# Designing a nanobody against MoaE

The target is molybdenum cofactor biosynthesis protein MoaE from a Dehalococcoidia bacterium.

Target sequence: MLIRVTSEQLHPQEAIDAVRQNEAGAIDVFLGIVRNSNKGRAVNHLVYEAYPSMAEKTMLELAEEAVERFDLTGSAVLHRTGRLEIGETSLLVAVSAGHRAATFEAGHWLVNEIKRRVPVWKKEVWADGEEWIEGPESLGIERAPASIQDS

Starting nanobody, numbered sequentially along the chain: EVQLVESGGGLVQPGGSLRLSCAASGRTSDVIAMGWYRQAPGKGRELVAGINARDGVTGYADSVKGRFTISRDNAKNTLYLQMNSLRPEDTAVYYCAFLSSYDEGGGIYKKVYWGQGTLVTVSS

A model of the two together, with the target as the first chain:
């Protein structure tokens, strides 16, 4: 099991290698990456802040929960901190299991729980300012239809 | 929906101590972490101390390790920063920050709540 909070660039192959096992028939990998826009504004870069002592503990607990819940053969969770440019990876998750269905279910669950429970702060920096926000990459916001009405 | 009010700032000599307080009101059930930021003149905000709301695990910036202690009183909904062995470079506006996570519309959101800040000046 590989857990890391680091200011260094994340490398997907390291996570893949950490979860590869002979009894695993599938590996699923998620990359959270910096987009060039958010809420109609051009994004210049992001800043992620966390303390490894705090964030890694929660990441490890979640990875262990995923292994137990989905019968995984391996799990890896890495989060980058500091300044990230457009296109760089902020979150790297890899899971392995005997069969593909468990990897997809675990990957989805684990990414959501990381976003829900891991204490990492994100700041978006735009051409004309900056704001501490939870960015669209954390969203399951469906696009709202104009005609939905509660009665 | 969380309101934060800092207090305890002031003027202190090098080597002195201050204790900052952050009183929280409103709904805090979604808070996953709390922390102290500081902003020195002409600089960006810096996270100096944090505490996990669930398990109380703490983290500190290297510049304050061994001198600053973050703590909380859940009964009073109050976050503290004990600052010892203060130095002139600790002069800044200190901000309390609460990180919340919540579900809405099928998505997972985080929000940072900020206090208004309290000024700490370390000068002889």
């Amino acid at each position: 099991m590989l857990i890391r909070v680091t200011s260094e660039q994340l490398h997907p192959q390291e996570a893949i290698d950490a979860v590869r096992q002979n009894e695993a028939g599938a590996i699923d990998v998620f990359l959270g990456i910096v987009r060039n826009s958010n809420k109609g504004r051009a994004v210049n870069h992001l800043v992620y802040e966390a303390y490894p002592s705090m964030a890694e503990k929660t990441m490890l607990e979640l990875a262990e929960e995923a292994v137990e819940r989905f019968d995984l053969t391996g799990s890896a969770v890495l989060h980058r901190t500091g300044r990230l440019e457009i296109g760089e990876t902020s979150l790297l998750v890899a899971v392995s299991a005997g069969h593909r269905a468990a990897t997809f279910e675990a990957g989805h669950w684990l990414v959501n729980e990381i976003k829900r429970r891991v204490p990492v702060w994100k700041k978006e920096v735009w051409a004309d300012g900056e704001e501490w926000i939870e960015g669209p990459e954390s969203l399951g916001i469906e696009r709202a239809p104009a005609s939905i009405q509660d009665s | 929906e969380v309101q934060l009010v800092e207090s305890g700032g002031g003027l202190v000599q090098p080597g002195g101590s201050l204790r900052l307080s952050c009183a929280a009101s409103g709904r805090t059930s979604d808070v996953i972490a709390m922390g102290w930021y500081r902003q020195a003149p002409g600089k960006g905000r810096e996270l100096v101390a944090g505490i996990n709301a669930r398990d109380g695990v703490t983290g500190y910036a290297d510049s304050v390790k061994g001198r600053f202690t973050i703590s909380r009183d859940n009964a009073k909904n109050t976050l503290y920063l004990q600052m010892n062995s203060l130095r002139p470079e600790d002069t800044a506006v200190y901000y309390c920050a609460f990180l919340s996570s919540y579900d809405e519309g099928g998505g997972i959101y985080k929000k940072v709540y900020w206090g208004q800040g309290t000024l700490v000046t370390v000068s002889s």

All structures and binding outcomes described here come from computational prediction, not from measurement.

## CDR3 beside the target's Lys115

Trial 1 makes the change K110R in the binder's CDR3, and predicted affinity increases. Lys110 lies against the target's Lys115 and hydrogen-bonds to the backbone of Val118. In a slightly different placement on the target, Arg110 keeps both interactions and also bonds to the backbone of Ile114, Lys115 and Val120. Carbonyl oxygens are often exposed where a helix ends, and arginine's broad guanidinium group can serve several at once, which probably explains the gain. This design becomes the parent sequence.

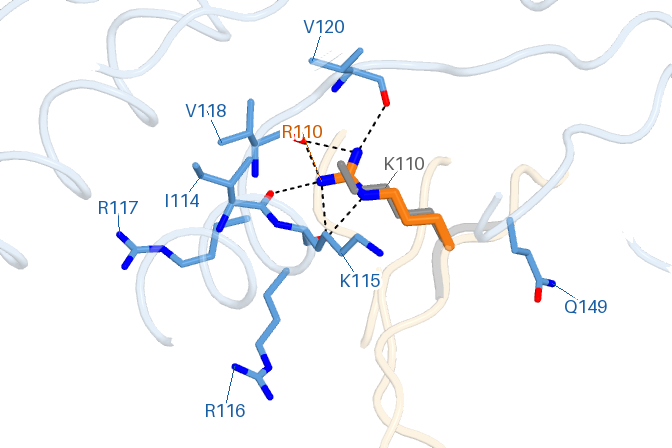
K110R near Ile114, Lys115, Val118 and Val120, with the old binder overlaid on the new pose, the old side chain gray, the new one orange and target residues blue. Dashes in these pictures mark polar contacts in a single prediction; the text follows the consensus of the predictions, so the two can differ.

Trial 2 tries I108F, also in CDR3, and underperforms in silico by a wide margin. Both side chains rest on the target's helical Asn112, Lys115 and Arg116, but with phenylalanine the binder moves and its Asp103 loses a salt bridge to Arg116. The rigid ring may be too bulky for a surface that accommodates isoleucine. Ile108 stays.

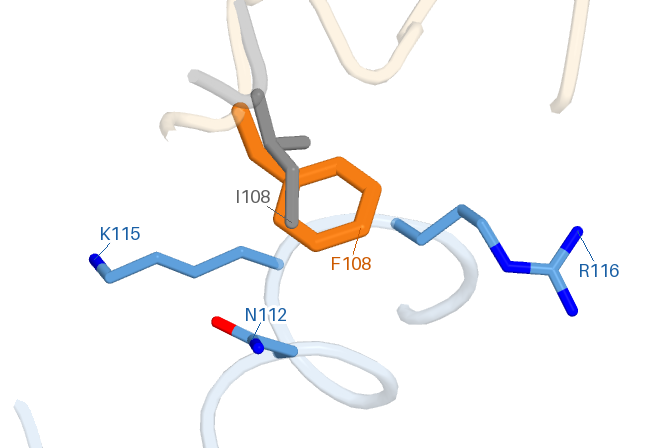
I108F beside Asn112, Lys115 and Arg116, with the old binder overlaid on the new pose.

## CDR2 and the target from Tyr51 to Glu61

With D55S in trial 3, predicted affinity decreases. The binder's Asp55 forms a salt bridge with the target's Lys57, although it also sits near the like-charged Glu61. Serine only grazes Lys57. The binder also repositions, losing the salt bridge from its Arg54 to Glu61 and the hydrogen bond from its Tyr37 to Glu49. These losses together may account for the drop in this parent sequence, which keeps Asp55.

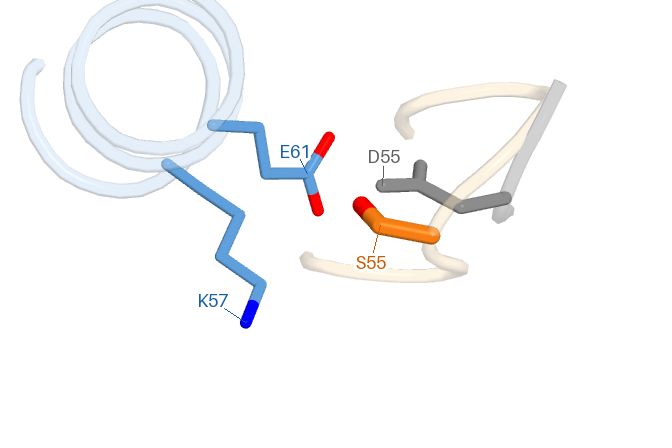
D55S with the target's Lys57 and Glu61.

Trial 4 introduces G59S, which underperforms in silico. The binder's Gly59 only brushes the target's Tyr51, Ser53 and Met54, whereas serine settles against Tyr51. Binder Ala49 gains a backbone hydrogen bond to Tyr51 and Asn52 meets Met54, but Val57 leaves Met54 and Thr58 loses its backbone bond to Ser53. A small polar side chain seems to disturb its neighbors without adding enough surface to compensate, and it is dropped.

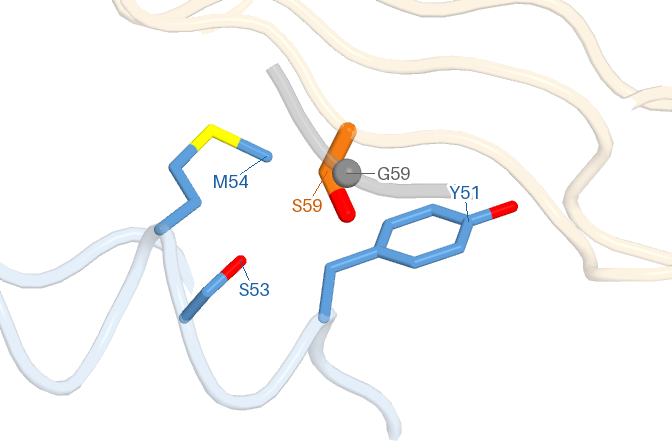
G59S with the target's Tyr51, Ser53 and Met54.

Trial 5 makes G59W at the same position, and predicted affinity increases. Where glycine makes only glancing contact, the indole lies against the target's Tyr51 and Pro52, both good partners for an aromatic ring. The binder resettles: its Leu47 and Val48 give up backbone hydrogen bonds to Tyr51, while its Tyr37 bonds to Trp121 and its Asn52 meets Met54. The large ring plausibly buries enough surface to repay the rearrangement. Trp59 joins Arg110 in the parent sequence.

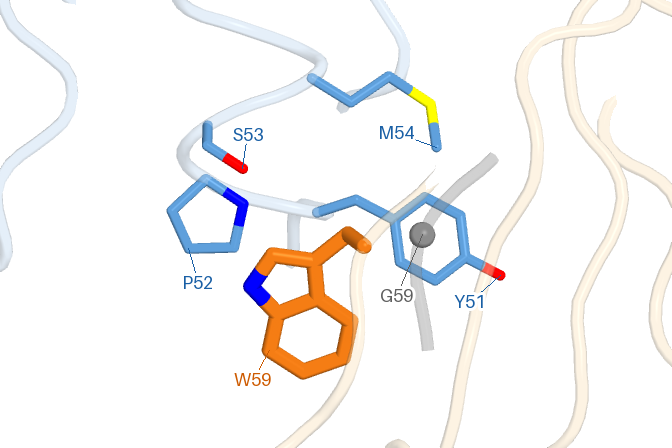
G59W with the target's Tyr51, Pro52, Ser53 and Met54.

## CDR3 at the target's Arg116 and Trp121

S101G, in trial 6, lowers predicted affinity. The binder's Ser101 hydrogen-bonds to the backbone of the target's Lys115 and leans on Arg116, while glycine holds no lasting contact. The binder moves, bringing its Ile32 to Pro119 and its Ala33 to Tyr51, but this does not offset the loss. Removing the side chain may both leave a gap and loosen the loop, so Ser101 is retained.

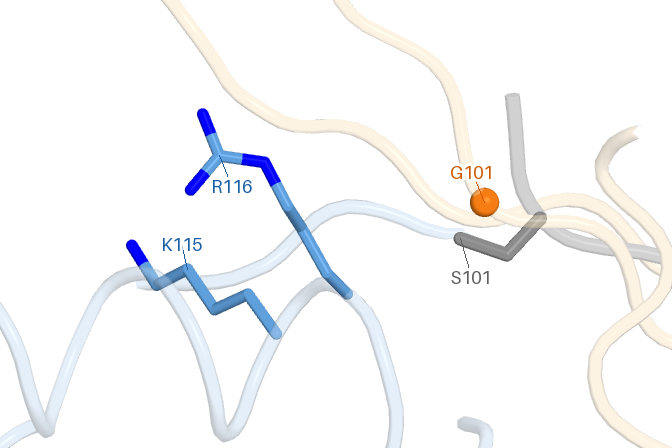
S101G with the target's Lys115 and Arg116.

Trial 7 tests D103E, and predicted affinity is essentially unchanged. The binder's Glu103 makes the same salt bridge to the target's Arg116 as aspartate does, despite some movement of the binder. A long, flexible arginine can presumably meet a carboxylate at either reach. The parent sequence keeps Asp103.

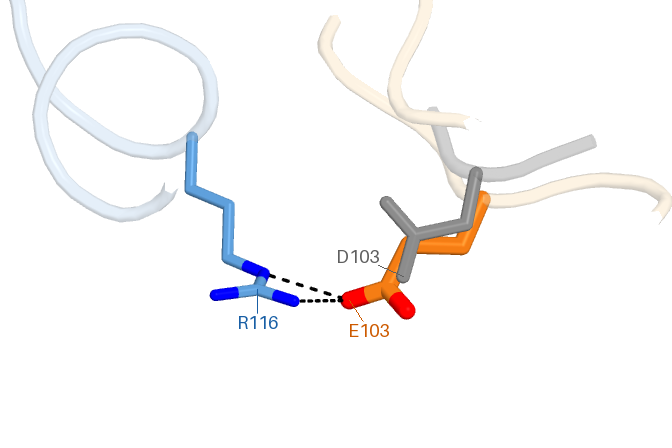
D103E with the target's Arg116.

In trial 8, V112M outperforms the parent sequence in silico. Valine and methionine both sit against Trp121, on a strand of the target. With methionine the binder adjusts its position, so that its Ala33 reaches Tyr51 and its Tyr109 reaches Glu137. An unbranched, flexible side chain may mold better to the flat indole, though the list of its own partners does not change. Met112 is carried forward with Trp59 and Arg110.

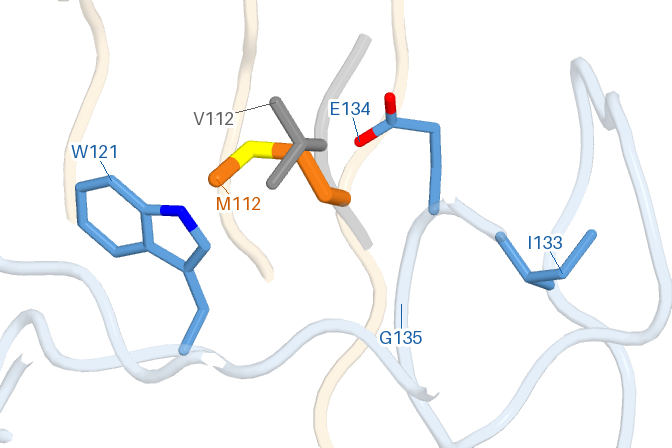
V112M with the target's Trp121, Ile133, Glu134 and Gly135.

## Positions across the CDR loops

Trial 9 makes D30G in CDR1, leaving predicted affinity about level. Neither residue engages the target consistently. The binder's placement does change: its Ile32 gains Pro119, while the Arg54 salt bridge, the Ser101 hydrogen bond and the Tyr109 contact disappear. Individual modelled contacts can evidently come and go with little net effect. The change is not kept.

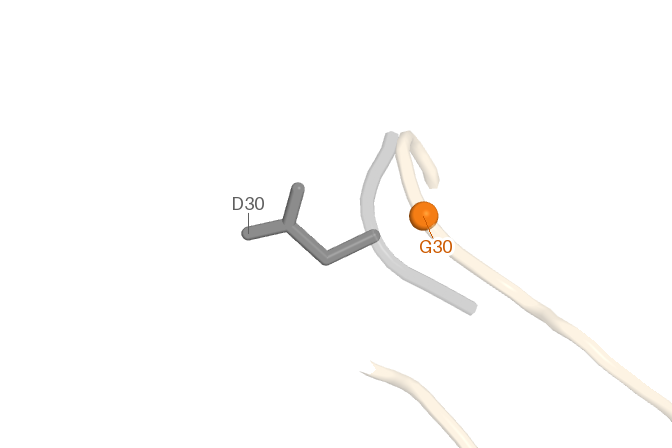
D30G, with no target residue close enough to be drawn.

Trial 10 returns to CDR3 with S101A, which performs much like the parent sequence in silico. Alanine cannot make serine's hydrogen bond to the backbone of the target's Lys115, but it still touches Arg116. Set beside the glycine result, this suggests that having a small side chain here, to fill space or steady the loop, matters more than the hydroxyl. Ser101 remains.

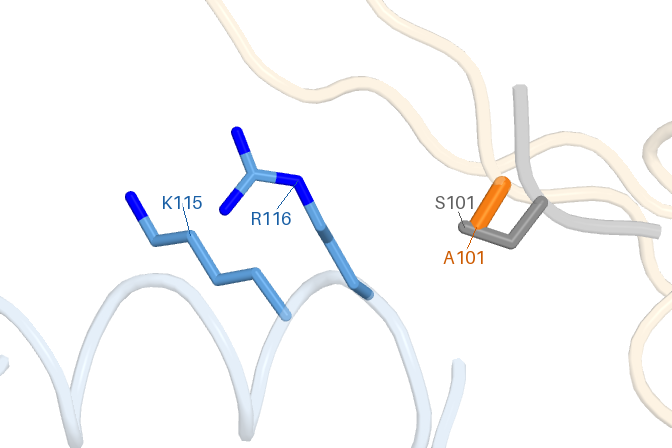
S101A with the target's Lys115 and Arg116.

Trial 11 applies W59G in CDR2, and predicted affinity decreases sharply. The ring's contact with the target's Tyr51 and Pro52 gives way to glycine's faint touch on Tyr51, Ser53 and Met54. As the binder moves, it recovers hydrogen bonds from Val48 to Tyr51 and from Asn52 to Thr58, but its Ala33 trades Tyr51 for Trp121, its Leu99 leaves Pro119 and its Tyr109 leaves Glu137. The reversal supports the idea that Trp59 helps seat the whole interface, and tryptophan stays.

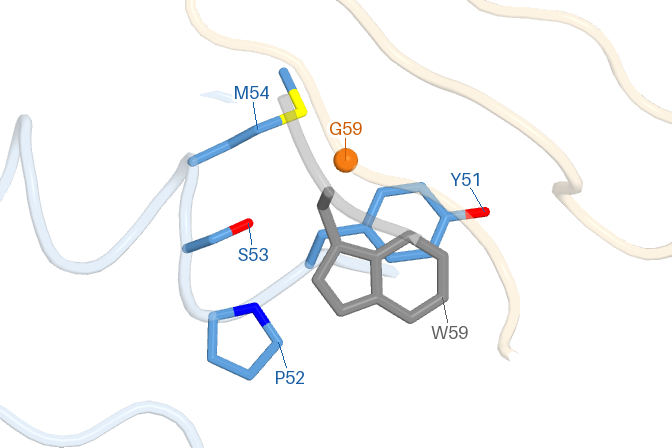
W59G with the target's Tyr51, Pro52, Ser53 and Met54.

With E104Y in trial 12, predicted affinity holds roughly steady. Glu104 in CDR3 has no regular partner on the target, and tyrosine merely skims the target's Ile141 as the binder shifts. An aromatic ring probably adds little unless it has a surface to cover. Glu104 is retained.

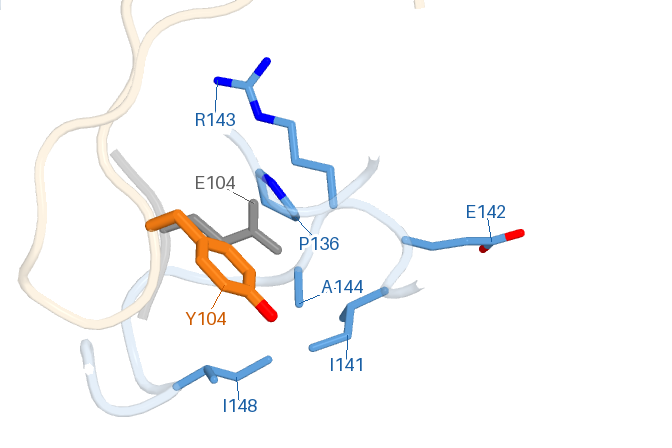
E104Y near Pro136, Ile141 and Glu142, with the old binder overlaid on the new pose.

Trial 13 repeats D55S, now alongside Trp59 and Met112, and the result is comparable to the parent sequence in silico. The salt bridges from binder positions 55 and 54 to the target's Lys57 and Glu61 are again lost. This time, however, the binder stays in place, its Tyr37 keeps the bond to Glu49, and its Asn52 gains one to Thr58. Firmer anchoring elsewhere may make these charge pairs dispensable, so a change's cost can depend on its background. Asp55 stays.

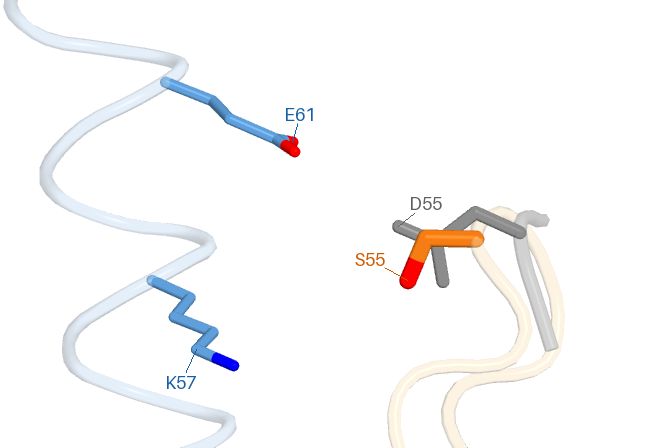
D55S with the target's Lys57 and Glu61.

## Along CDR3

Trial 14 tries E104Q, with no appreciable change in predicted affinity. Like glutamate, glutamine finds no stable partner on the target. Elsewhere, the binder's Trp59 picks up Met54 and its Tyr109 loses Glu137. Together with the tyrosine variant, this suggests that the charge at position 104 matters little. The parent sequence is unchanged.

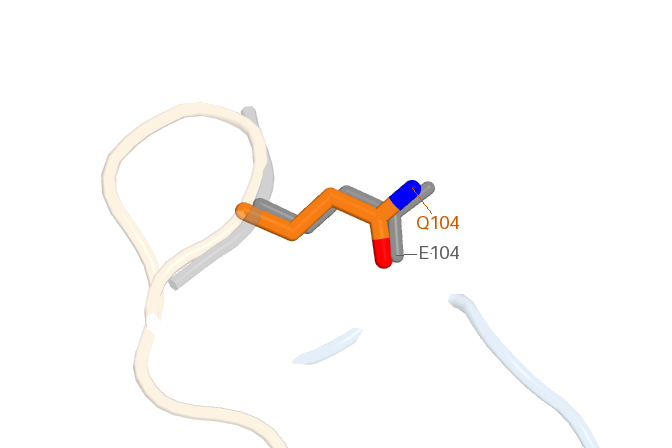
E104Q, with the old binder overlaid on the new pose and no target residue close enough to be drawn.

Y102F, in trial 15, is on a par with the parent sequence in silico. The binder's Tyr102 makes no persistent contact, and phenylalanine only just reaches the target's Ile141, so the hydroxyl seems to have no role in binding. The binder's Tyr109 lets go of Glu137 and its Arg110 loses the bond to the Lys115 backbone, without evident cost. Tyr102 is kept.

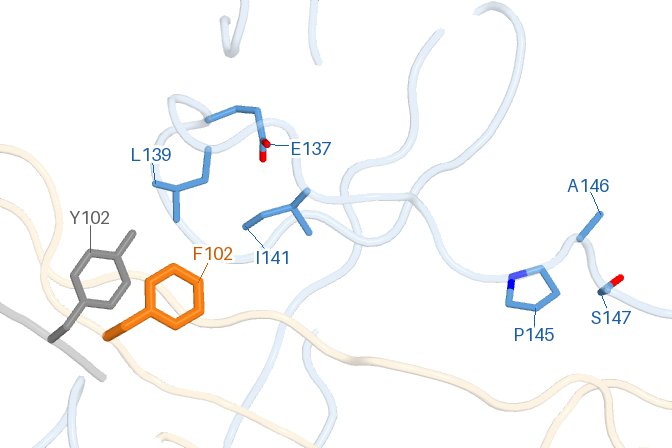
Y102F near the target's Glu137, Leu139 and Ile141.

Trial 16 makes Y113Q, and predicted affinity stays about the same. Neither side chain has a dependable contact with the target, which likely explains the tolerance. The binder moves somewhat, taking its Leu47 off Tyr51 and bringing its Arg45 near the like-charged Lys123. The change is set aside.

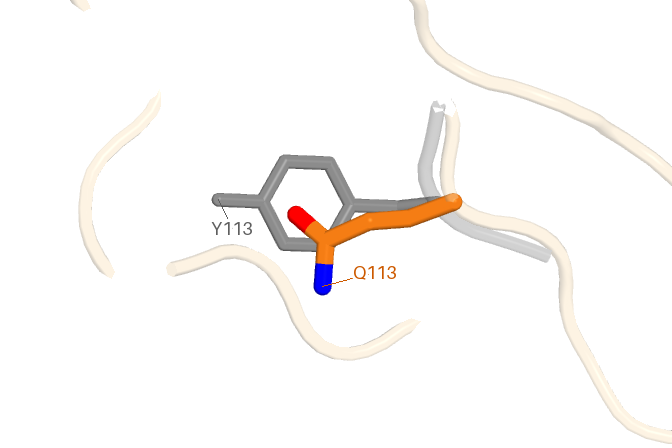
Y113Q, with the old binder overlaid on the new pose and no target residue close enough to be drawn.

In trial 17, M112I underperforms in silico. Isoleucine keeps methionine's contact with the target's Trp121 and adds Trp132, but the binder's Ala33 loses Tyr51. Isoleucine and valine both branch at the beta carbon and both trail methionine, which suggests that shape and flexibility count for more here than an extra hydrophobic neighbor. Met112 stays.

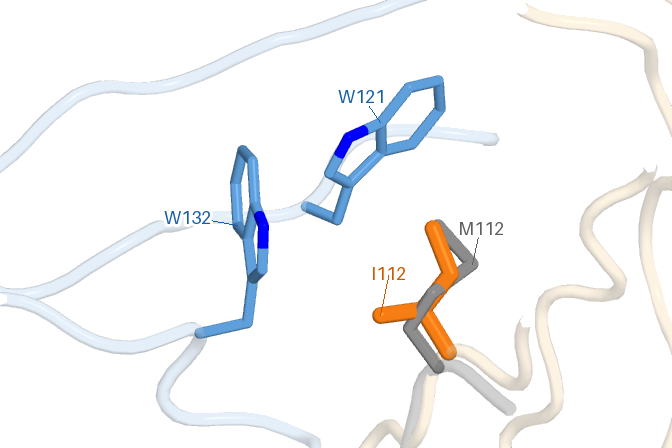
M112I with the target's Trp121 and Trp132.

## The whole interface

The best design is the parent sequence from trial 8, carrying G59W/K110R/V112M. It far outperforms the starting nanobody in silico, and its interface is predicted with confidence.

Final sequence: EVQLVESGGGLVQPGGSLRLSCAASGRTSDVIAMGWYRQAPGKGRELVAGINARDGVTWYADSVKGRFTISRDNAKNTLYLQMNSLRPEDTAVYYCAFLSSYDEGGGIYRKMYWGQGTLVTVSS

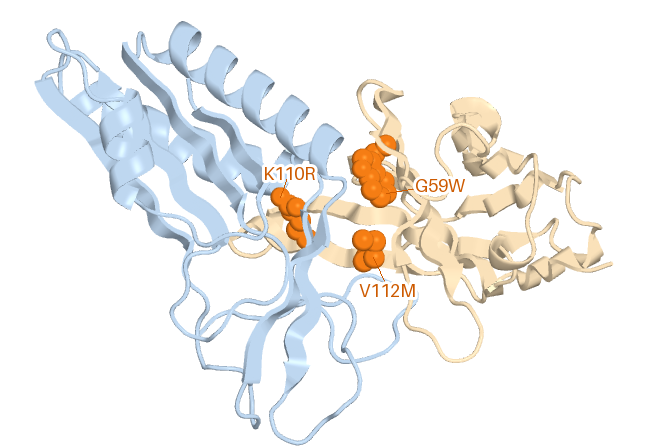
The final complex, with the target pale blue, the binder pale orange and the side chains that differ from the start as orange spheres.

## What MoaE wants from a binder

The predictions favor anchoring at three sites. Binder position 59 wants a large aromatic, tryptophan among those tried, over the target's Tyr51 and Pro52. Position 110 wants arginine, which can hydrogen-bond to the target's backbone from Ile114 to Val120. Position 112 wants a flexible, unbranched hydrophobic side chain, methionine, against the target's Trp121. The binder's Tyr37, Leu47 and Leu99 also surround that tryptophan, though they were never varied.

Along the target's helix at Lys115 and Arg116, the predictions favor isoleucine at binder position 108 and a small side chain, serine or alanine, at 101, with either acid at 103 pairing with Arg116. The salt bridge from binder Asp55 to Lys57 is reasonable to keep, but appears optional once Trp59 and Met112 are present. Positions 30, 102, 104 and 113 tolerate the changes tried and offer no predicted gain.

The choices to avoid, on these predictions, are phenylalanine at 108, glycine at 101, glycine or serine at 59, and beta-branched residues at 112.